Student: How does a nanobody grip a surface where oily side chains lie among acidic and basic ones? That is the problem posed by this site on PqqD, the pyrroloquinoline quinone biosynthesis peptide chaperone from Alphaproteobacteria.

The target is: MKDRILISEESVPKFSSHVKLEFNKQREQWVVLAPEKLMVPDETSVAILKFCDGKSTIRSIIDKLTAQYKAKREVISRDVTGLIQDLADKGFMVTVNEGQD

The starting nanobody is: EVQLVESGGRLVRTGGSLRLSCAASGMIFGPSLMGWFRQAPGKEREVVAAIGGSGGKTWYADSVKGRFTISRDNAKNTVYLQMNSLKPEDTAVYYCARGYISDYDLNDESNFYYWGQGTQVTVSS

Predicted structure:
Amino acid sequence: MKDRILISEESVPKFSSHVKLEFNKQREQWVVLAPEKLMVPDETSVAILKFCDGKSTIRSIIDKLTAQYKAKREVISRDVTGLIQDLADKGFMVTVNEGQD
Amino acid sequence: EVQLVESGGRLVRTGGSLRLSCAASGMIFGPSLMGWFRQAPGKEREVVAAIGGSGGKTWYADSVKGRFTISRDNAKNTVYLQMNSLKPEDTAVYYCARGYISDYDLNDESNFYYWGQGTQVTVSS
């Protein structure tokens, strides 16, 4: 049984250990590297993932992306939350605000 | 709300052609992973074609390769499936789907989260 990490606007996402977003020069595209897997995010996903630094809340990420793109906040919120929840469900993303207490 | 709305399904004769469209309302935040799935009566849903967001990489099931073409118009946030040389076994409800991130093989259904309601394609003998 796995405990599901539920993503909300208060969550502070970062990649799991040994998972990173990196620009691959041979492919000329961004990739997400994990120990036994290489994944190719689309352009929208790259824009979101660049903010997943363990220092920004989902709310802050949504607000920053809303300022950059001509799209309603609701659309951006759904895309940000959906992507991060998917990666968390697959074990590639965690949250920092889960506290150590 | 994100809504994927398929259109263009109808009755066609064997050997005919048909183009399906999938309009993605509320999804204007750049190109994304998109796919076409189909489910024939009594069968499991299967991926037919997929197109990646970056670089436009495509994937086709062996059963449709050479006959079907997936394409997109990013300005209209619309994905198309051109179906040529249709056969009775292509009869199915066709679903449009969206995801964010994929492996190199675009055909993993677990990477698609948003689904349309489907459009019926019927190919008569």
């Amino acid at each position: 049984m796995k405990d599901r990490i539920l993503i909300s606007e208060e969550s502070v996402p970062k990649f799991s250990s040994h998972v990173k977003l990196e620009f691959n020069k041979q492919r000329e595209q961004w990739v997400v590297l994990a120990p036994e897997k290489l994944m190719v995010p689309d352009e929208t996903s790259v824009a979101i993932l660049k903010f997943c630094d363990g220092k920004s809340t989902i709310r802050s990420i949504i607000d920053k992306l809303t300022a950059q793109y001509k799209a309603k906040r609701e659309v951006i919120s759904r895309d940000v939350t959906g992507l991060i929840q998917d990666l968390a469900d697959k074990g590639f993303m965690v949250t920092v605000n889960e506290g150590q207490d | 709300e994100v809504q994927l709305v398929e259109s263009g399904g109808r009755l066609v004769r064997t050997g005919g052609s048909l183009r399906l469209s999938c309009a993605a309302s509320g999804m204007i935040f750049g190109p994304s992973l998109m796919g076409w799935f189909r489910q024939a009566p009594g069968k499991e849903r299967e991926v037919v074609a997929a197109i990646g967001g970056s670089g436009g990489k495509t994937w086709y099931a062996d059963s449709v390769k050479g006959r079907f073409t997936i394409s997109r118009d990013n300005a209209k946030n619309t994905v198309y499936l051109q179906m040529n040389s249709l056969k009775p076994e292509d009869t199915a409800v066709y679903y449009c789907a969206r995801g964010y991130i994929s492996d190199y093989d675009l055909n993993d259904e677990s990477n698609f989260y948003y689904w349309g309601q489907g459009t019926q394609v019927t190919v008569s003998s």

Tutor: It has to cover the oily parts without burying unpaired charges. All structures and outcomes here are a model's predictions, plausible but unverified by measurement. Numbering is sequential along each chain, and each mutant is made from the best design so far, the parent sequence.

Student: In the binder's CDR3 loop, Y100 rests against target D79, G82 and L83 and hydrogen-bonds to D79, while its backbone bonds to D42 and S45. If built, would Y100->E bind better than the parent sequence?

Tutor: Probably not; it is predicted to fall short, with no reliable binding position. Placing an acid near target D42 and D79 likely causes repulsion.

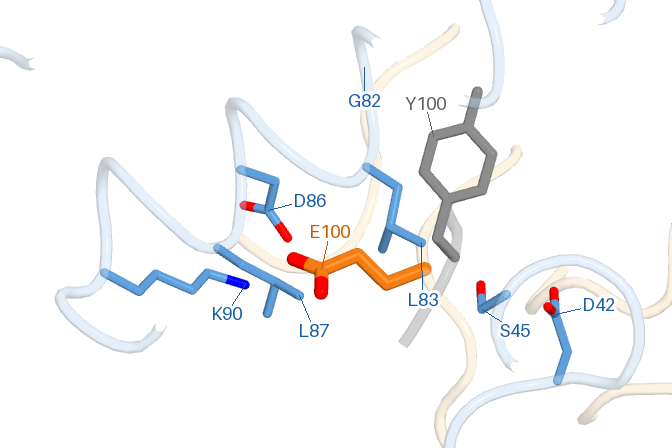
Y100->E overlaid on the parent's pose, with the old side chain gray, the new orange, and target residues including D42, S45 and L83 blue. Here and below, any dashes link polar atoms that lie close in one sampled model; the description keeps to bonds found in a majority of the models.

Student: G30 in CDR1 grazes target T44. Would you expect G30->D to make a stronger or weaker binder?

Tutor: Weaker, by prediction. Its placement is uncertain, so contacts offer no explanation; perhaps the loop needs glycine's flexibility.

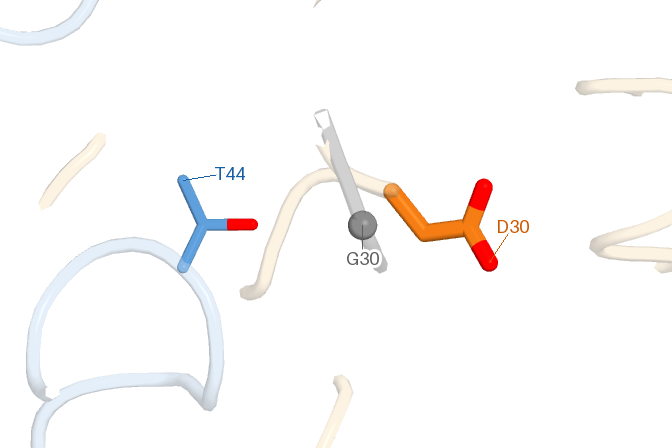
G30->D overlaid on the parent's pose beside target T44.

Student: S54 in CDR2 just reaches target Q29. Is S54->K expected to increase affinity?

Tutor: No; a decrease is expected. No convincing complex emerges, and so faint an original contact doesn't reveal why.

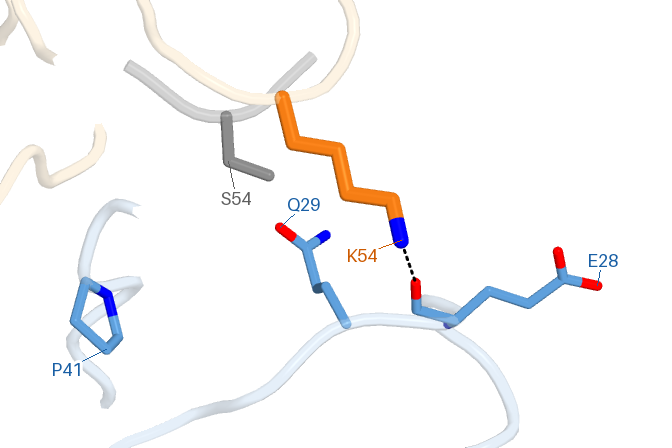
S54->K with target E28, Q29 and P41.

Student: Binder S102 hydrogen-bonds to target V40, backbone to backbone. Which better describes S102->T, stronger than the parent sequence or weaker?

Tutor: A weaker predicted binder, with no dependable pose. Threonine's branch may crowd that backbone pairing.

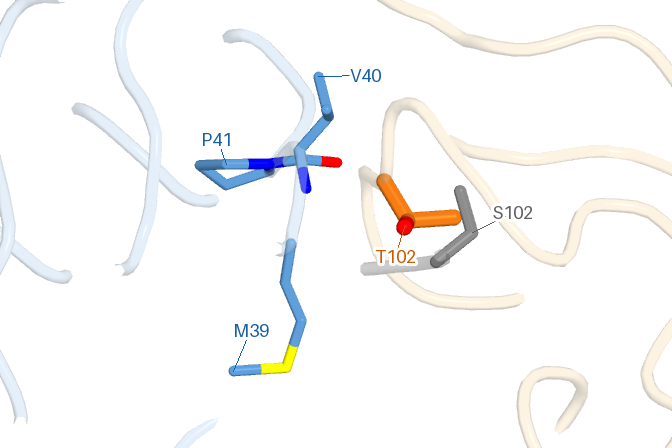
S102->T overlaid on the parent's pose beside target M39, V40 and P41.

Student: Y113 in CDR3 lies against target G82 and D86, hydrogen-bonding to the latter. Would Y113->H beat the parent sequence?

Tutor: Probably not; they are predicted to be about even. Histidine drops the G82 contact but keeps both interactions with D86, which may suffice.

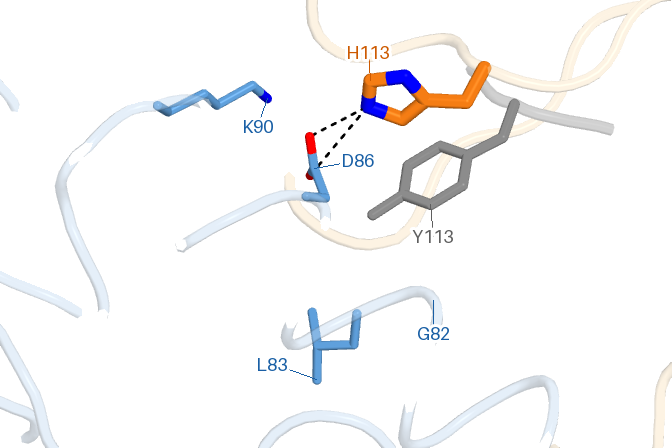
Y113->H with target G82, L83, D86 and K90.

Student: Back at binder S102, paired with target V40, would you call S102->P stronger or weaker?

Tutor: Weaker, in the model, and its position is unresolved. Proline lacks an amide hydrogen and constrains the backbone, so it probably disrupts the pairing.

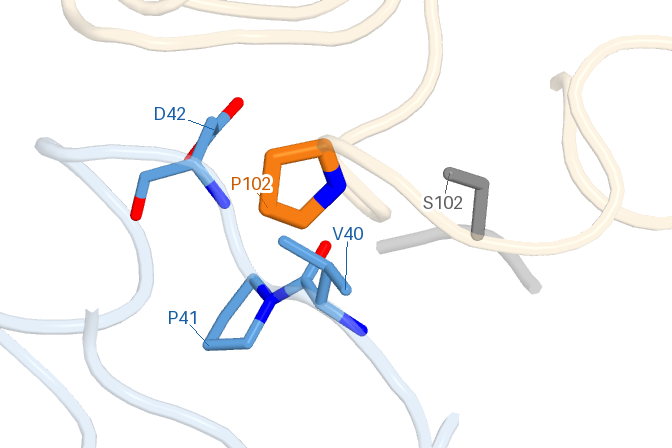
S102->P overlaid on the parent's pose beside target V40, P41 and D42.

Student: N111 in CDR3 hydrogen-bonds to target K90. Is N111->W expected to raise affinity?

Tutor: Yes, an increase is expected, and this mutant becomes the parent sequence. Tryptophan spreads over target M39, L87, K90 and F92. Covering that largely oily patch probably outweighs the lost hydrogen bond.

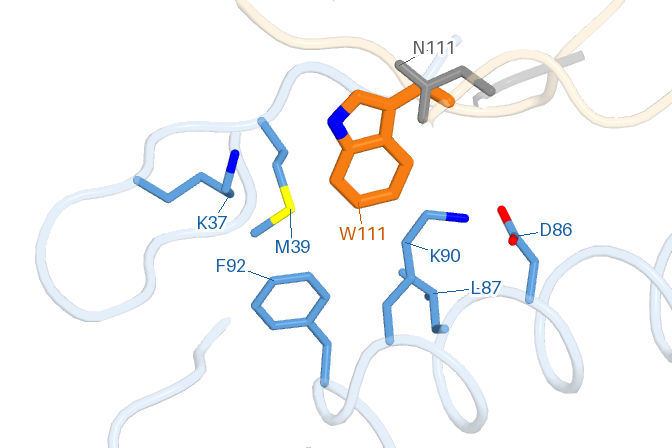
N111->W with target M39, L87, K90 and F92.

Student: Binder Y113 now simply leans on target D86. Is Y113->K better described as stronger or weaker?

Tutor: Stronger, as modelled, so it carries forward. Lysine still lies against D86 and adds a salt bridge to it, apparently worth more than any repulsion from nearby target K90.

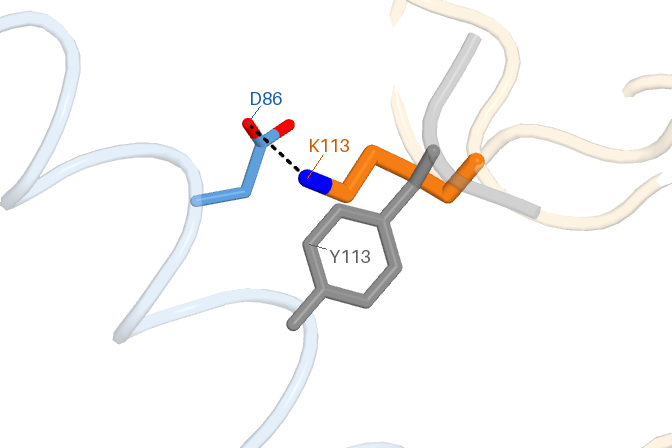
Y113->K with target D86.

Student: Assuming S102->A were built, at the backbone pairing with target V40, would it beat the parent sequence?

Tutor: Probably not; predicted binding is comparable, so serine stays. Alanine preserves the backbone bond, suggesting that smallness matters more than the hydroxyl.

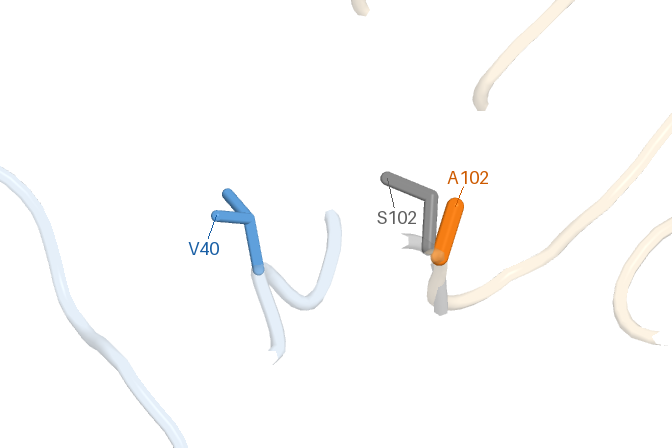
S102->A with target V40.

Student: Binder Y100 still sits against target D79, G82 and L83. Would Y100->D be stronger or weaker?

Tutor: The prediction is weaker. Its backbone bonds to target D42 and S45 survive, but the ring's packing goes, as does binder R98's salt bridge to target D79. The new carboxylate sits near D42, suggesting repulsion, as with glutamate.

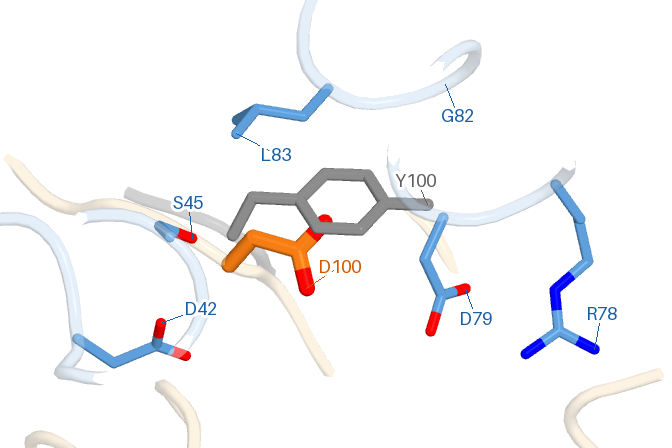
Y100->D with target D42, S45, D79 and L83.

Student: Is Y100->Q, replacing that same ring, expected to increase affinity?

Tutor: Yes, a gain is expected, and it is kept. Glutamine retains the backbone bonds, touches target L83, and hydrogen-bonds to the target backbone at D79 and L83. The ring thus seems dispensable when its substitute is neutral and can donate hydrogen bonds.

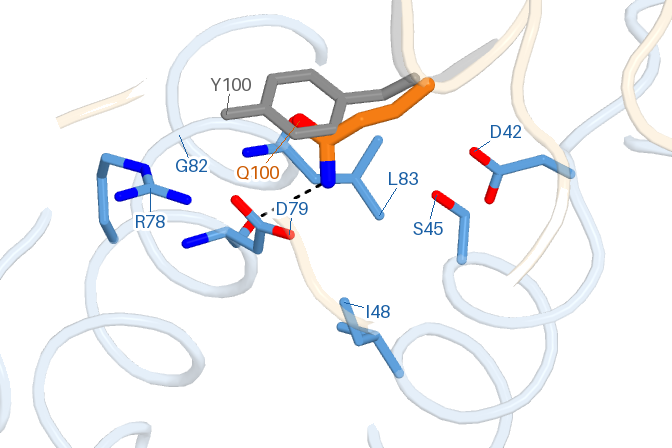
Y100->Q with target D42, S45, D79 and L83.

Student: Binder I28 contacts target T44, I76 and D79; binder R98 forms a salt bridge with D79; and binder G99 skims target D42. Which describes I28->V + R98->Q + G99->A, stronger or weaker?

Tutor: A stronger predicted binder, and the new parent sequence. Yet V28 only brushes target A71, V75 and R78, Q98 has no stable partner, and A99 still skims D42. Elsewhere, binder M27 gains contacts with target V75 and R78, and binder F29 with target L65. CDR1 may settle better, but no single replacement can take the credit.

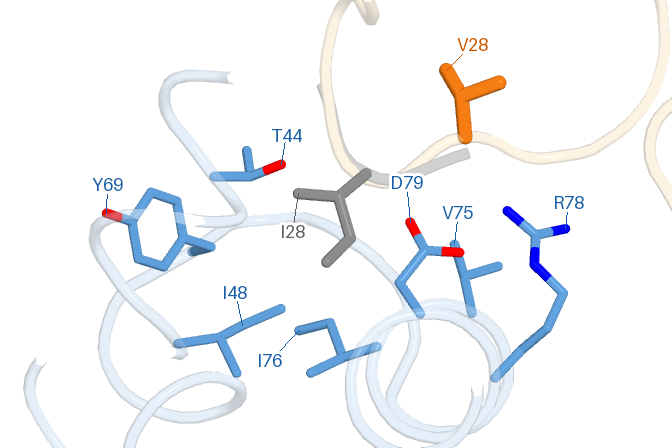
I28->V with target T44, V75, I76, R78 and D79.

Student: D108 in CDR3 forms a salt bridge with target K90. Would D108->W outdo the parent sequence?

Tutor: Probably not; it is predicted to fall far short. Tryptophan finds no lasting target contact, and binder S110 also loses its hydrogen bond to K90. Stripping that lysine of polar partners is a likely cause.

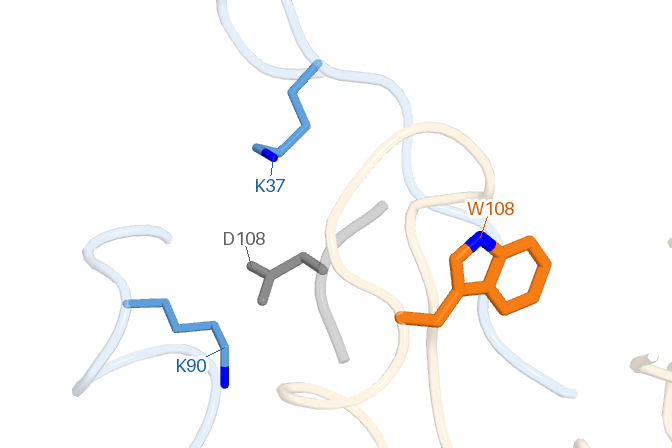
D108->W with target K37 and K90.

Student: Binder S32 hydrogen-bonds to target D42, binder S54 grazes target E43, and binder W111 covers the oily patch. Would you call S32->K + S54->D + W111->E stronger or weaker?

Tutor: Weaker, as computed. K32 forms salt bridges with target D42 and D79, and E111 with target K37 and K90, while D54 holds nothing steadily. Uncovering the patch may cost more than those bridges repay, though the replacements cannot be judged separately.

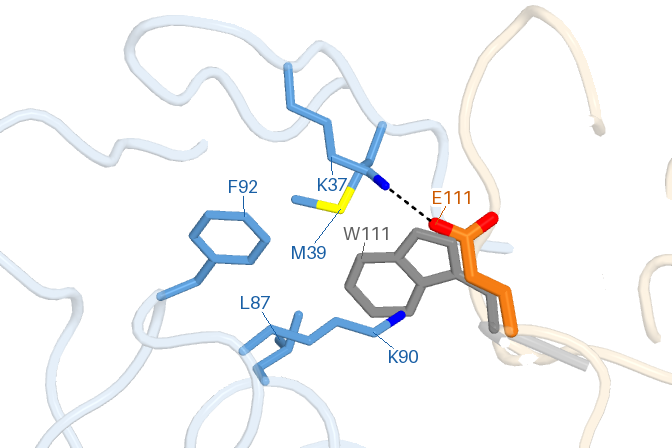
W111->E with target K37, M39, L87, K90 and F92.

Student: Binder M27 touches target K72 and V75, and its backbone bonds to target R78. Binder D103 brushes target L38 and M39, and binder K113 pairs with target D86. Is M27->L + D103->V + K113->Q expected to increase affinity?

Tutor: No; a large decrease is expected, with no trustworthy pose. Losing the D86 salt bridge may contribute, but any of these replacements could be responsible.

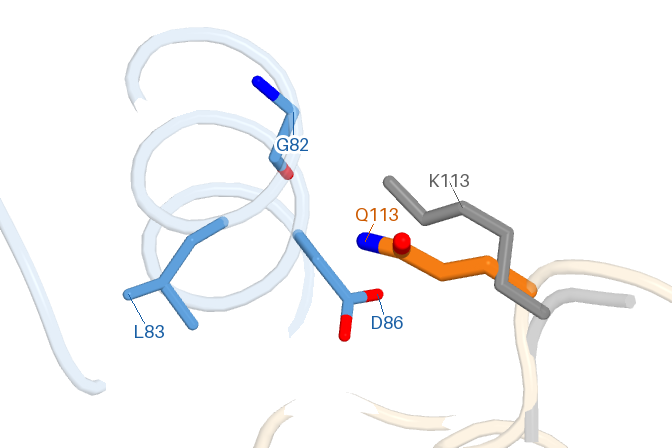
K113->Q with target G82, L83 and D86.

Student: S110 in CDR3 hydrogen-bonds to target K90. Is the S110->M mutant a stronger binder or a weaker one?

Tutor: A weaker one, by prediction. Methionine hardly reaches K90, and CDR1 loses contacts with target D42, L65 and V75. The missing hydroxyl probably matters.

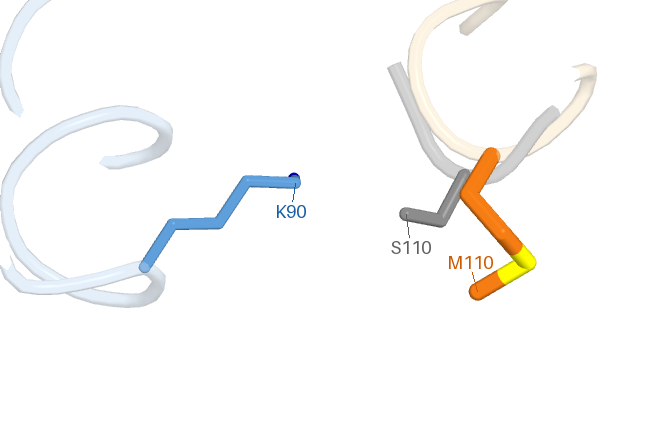
S110->M with target K90.

Student: Which design comes out best overall?

Tutor: The one carrying I28->V + R98->Q + G99->A + Y100->Q + N111->W + Y113->K. It is predicted to bind far better than the start, with a confidently modelled interface.

Its sequence is: EVQLVESGGRLVRTGGSLRLSCAASGMVFGPSLMGWFRQAPGKEREVVAAIGGSGGKTWYADSVKGRFTISRDNAKNTVYLQMNSLKPEDTAVYYCAQAQISDYDLNDESWFKYWGQGTQVTVSS

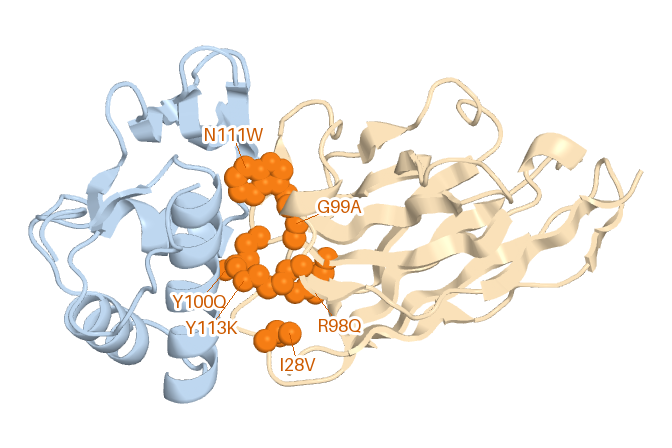
The final complex, target pale blue and binder pale orange, with side chains that differ from the start as orange spheres.

Student: So what does this target want from a binder?

Tutor: The predictions favor a CDR3 that pairs its backbone with target L38, V40 and D42, with neutral glutamine at binder position 100 and small serine or alanine at 102.

They also favor nonpolar cover, notably binder W111 over target M39, L87 and F92. Binder I101 and Y104 lie on the target's strands, F29 on its helices and M27 by target V75, though none of these is varied alone.

For the target's charges, they favor binder K113 opposite D86, and binder D108 and S110 around K90. They disfavor acids at binder positions 30 and 100, lysine at 54, threonine or proline at 102, and bulky nonpolar replacements for K90's polar partners at 108 and 110.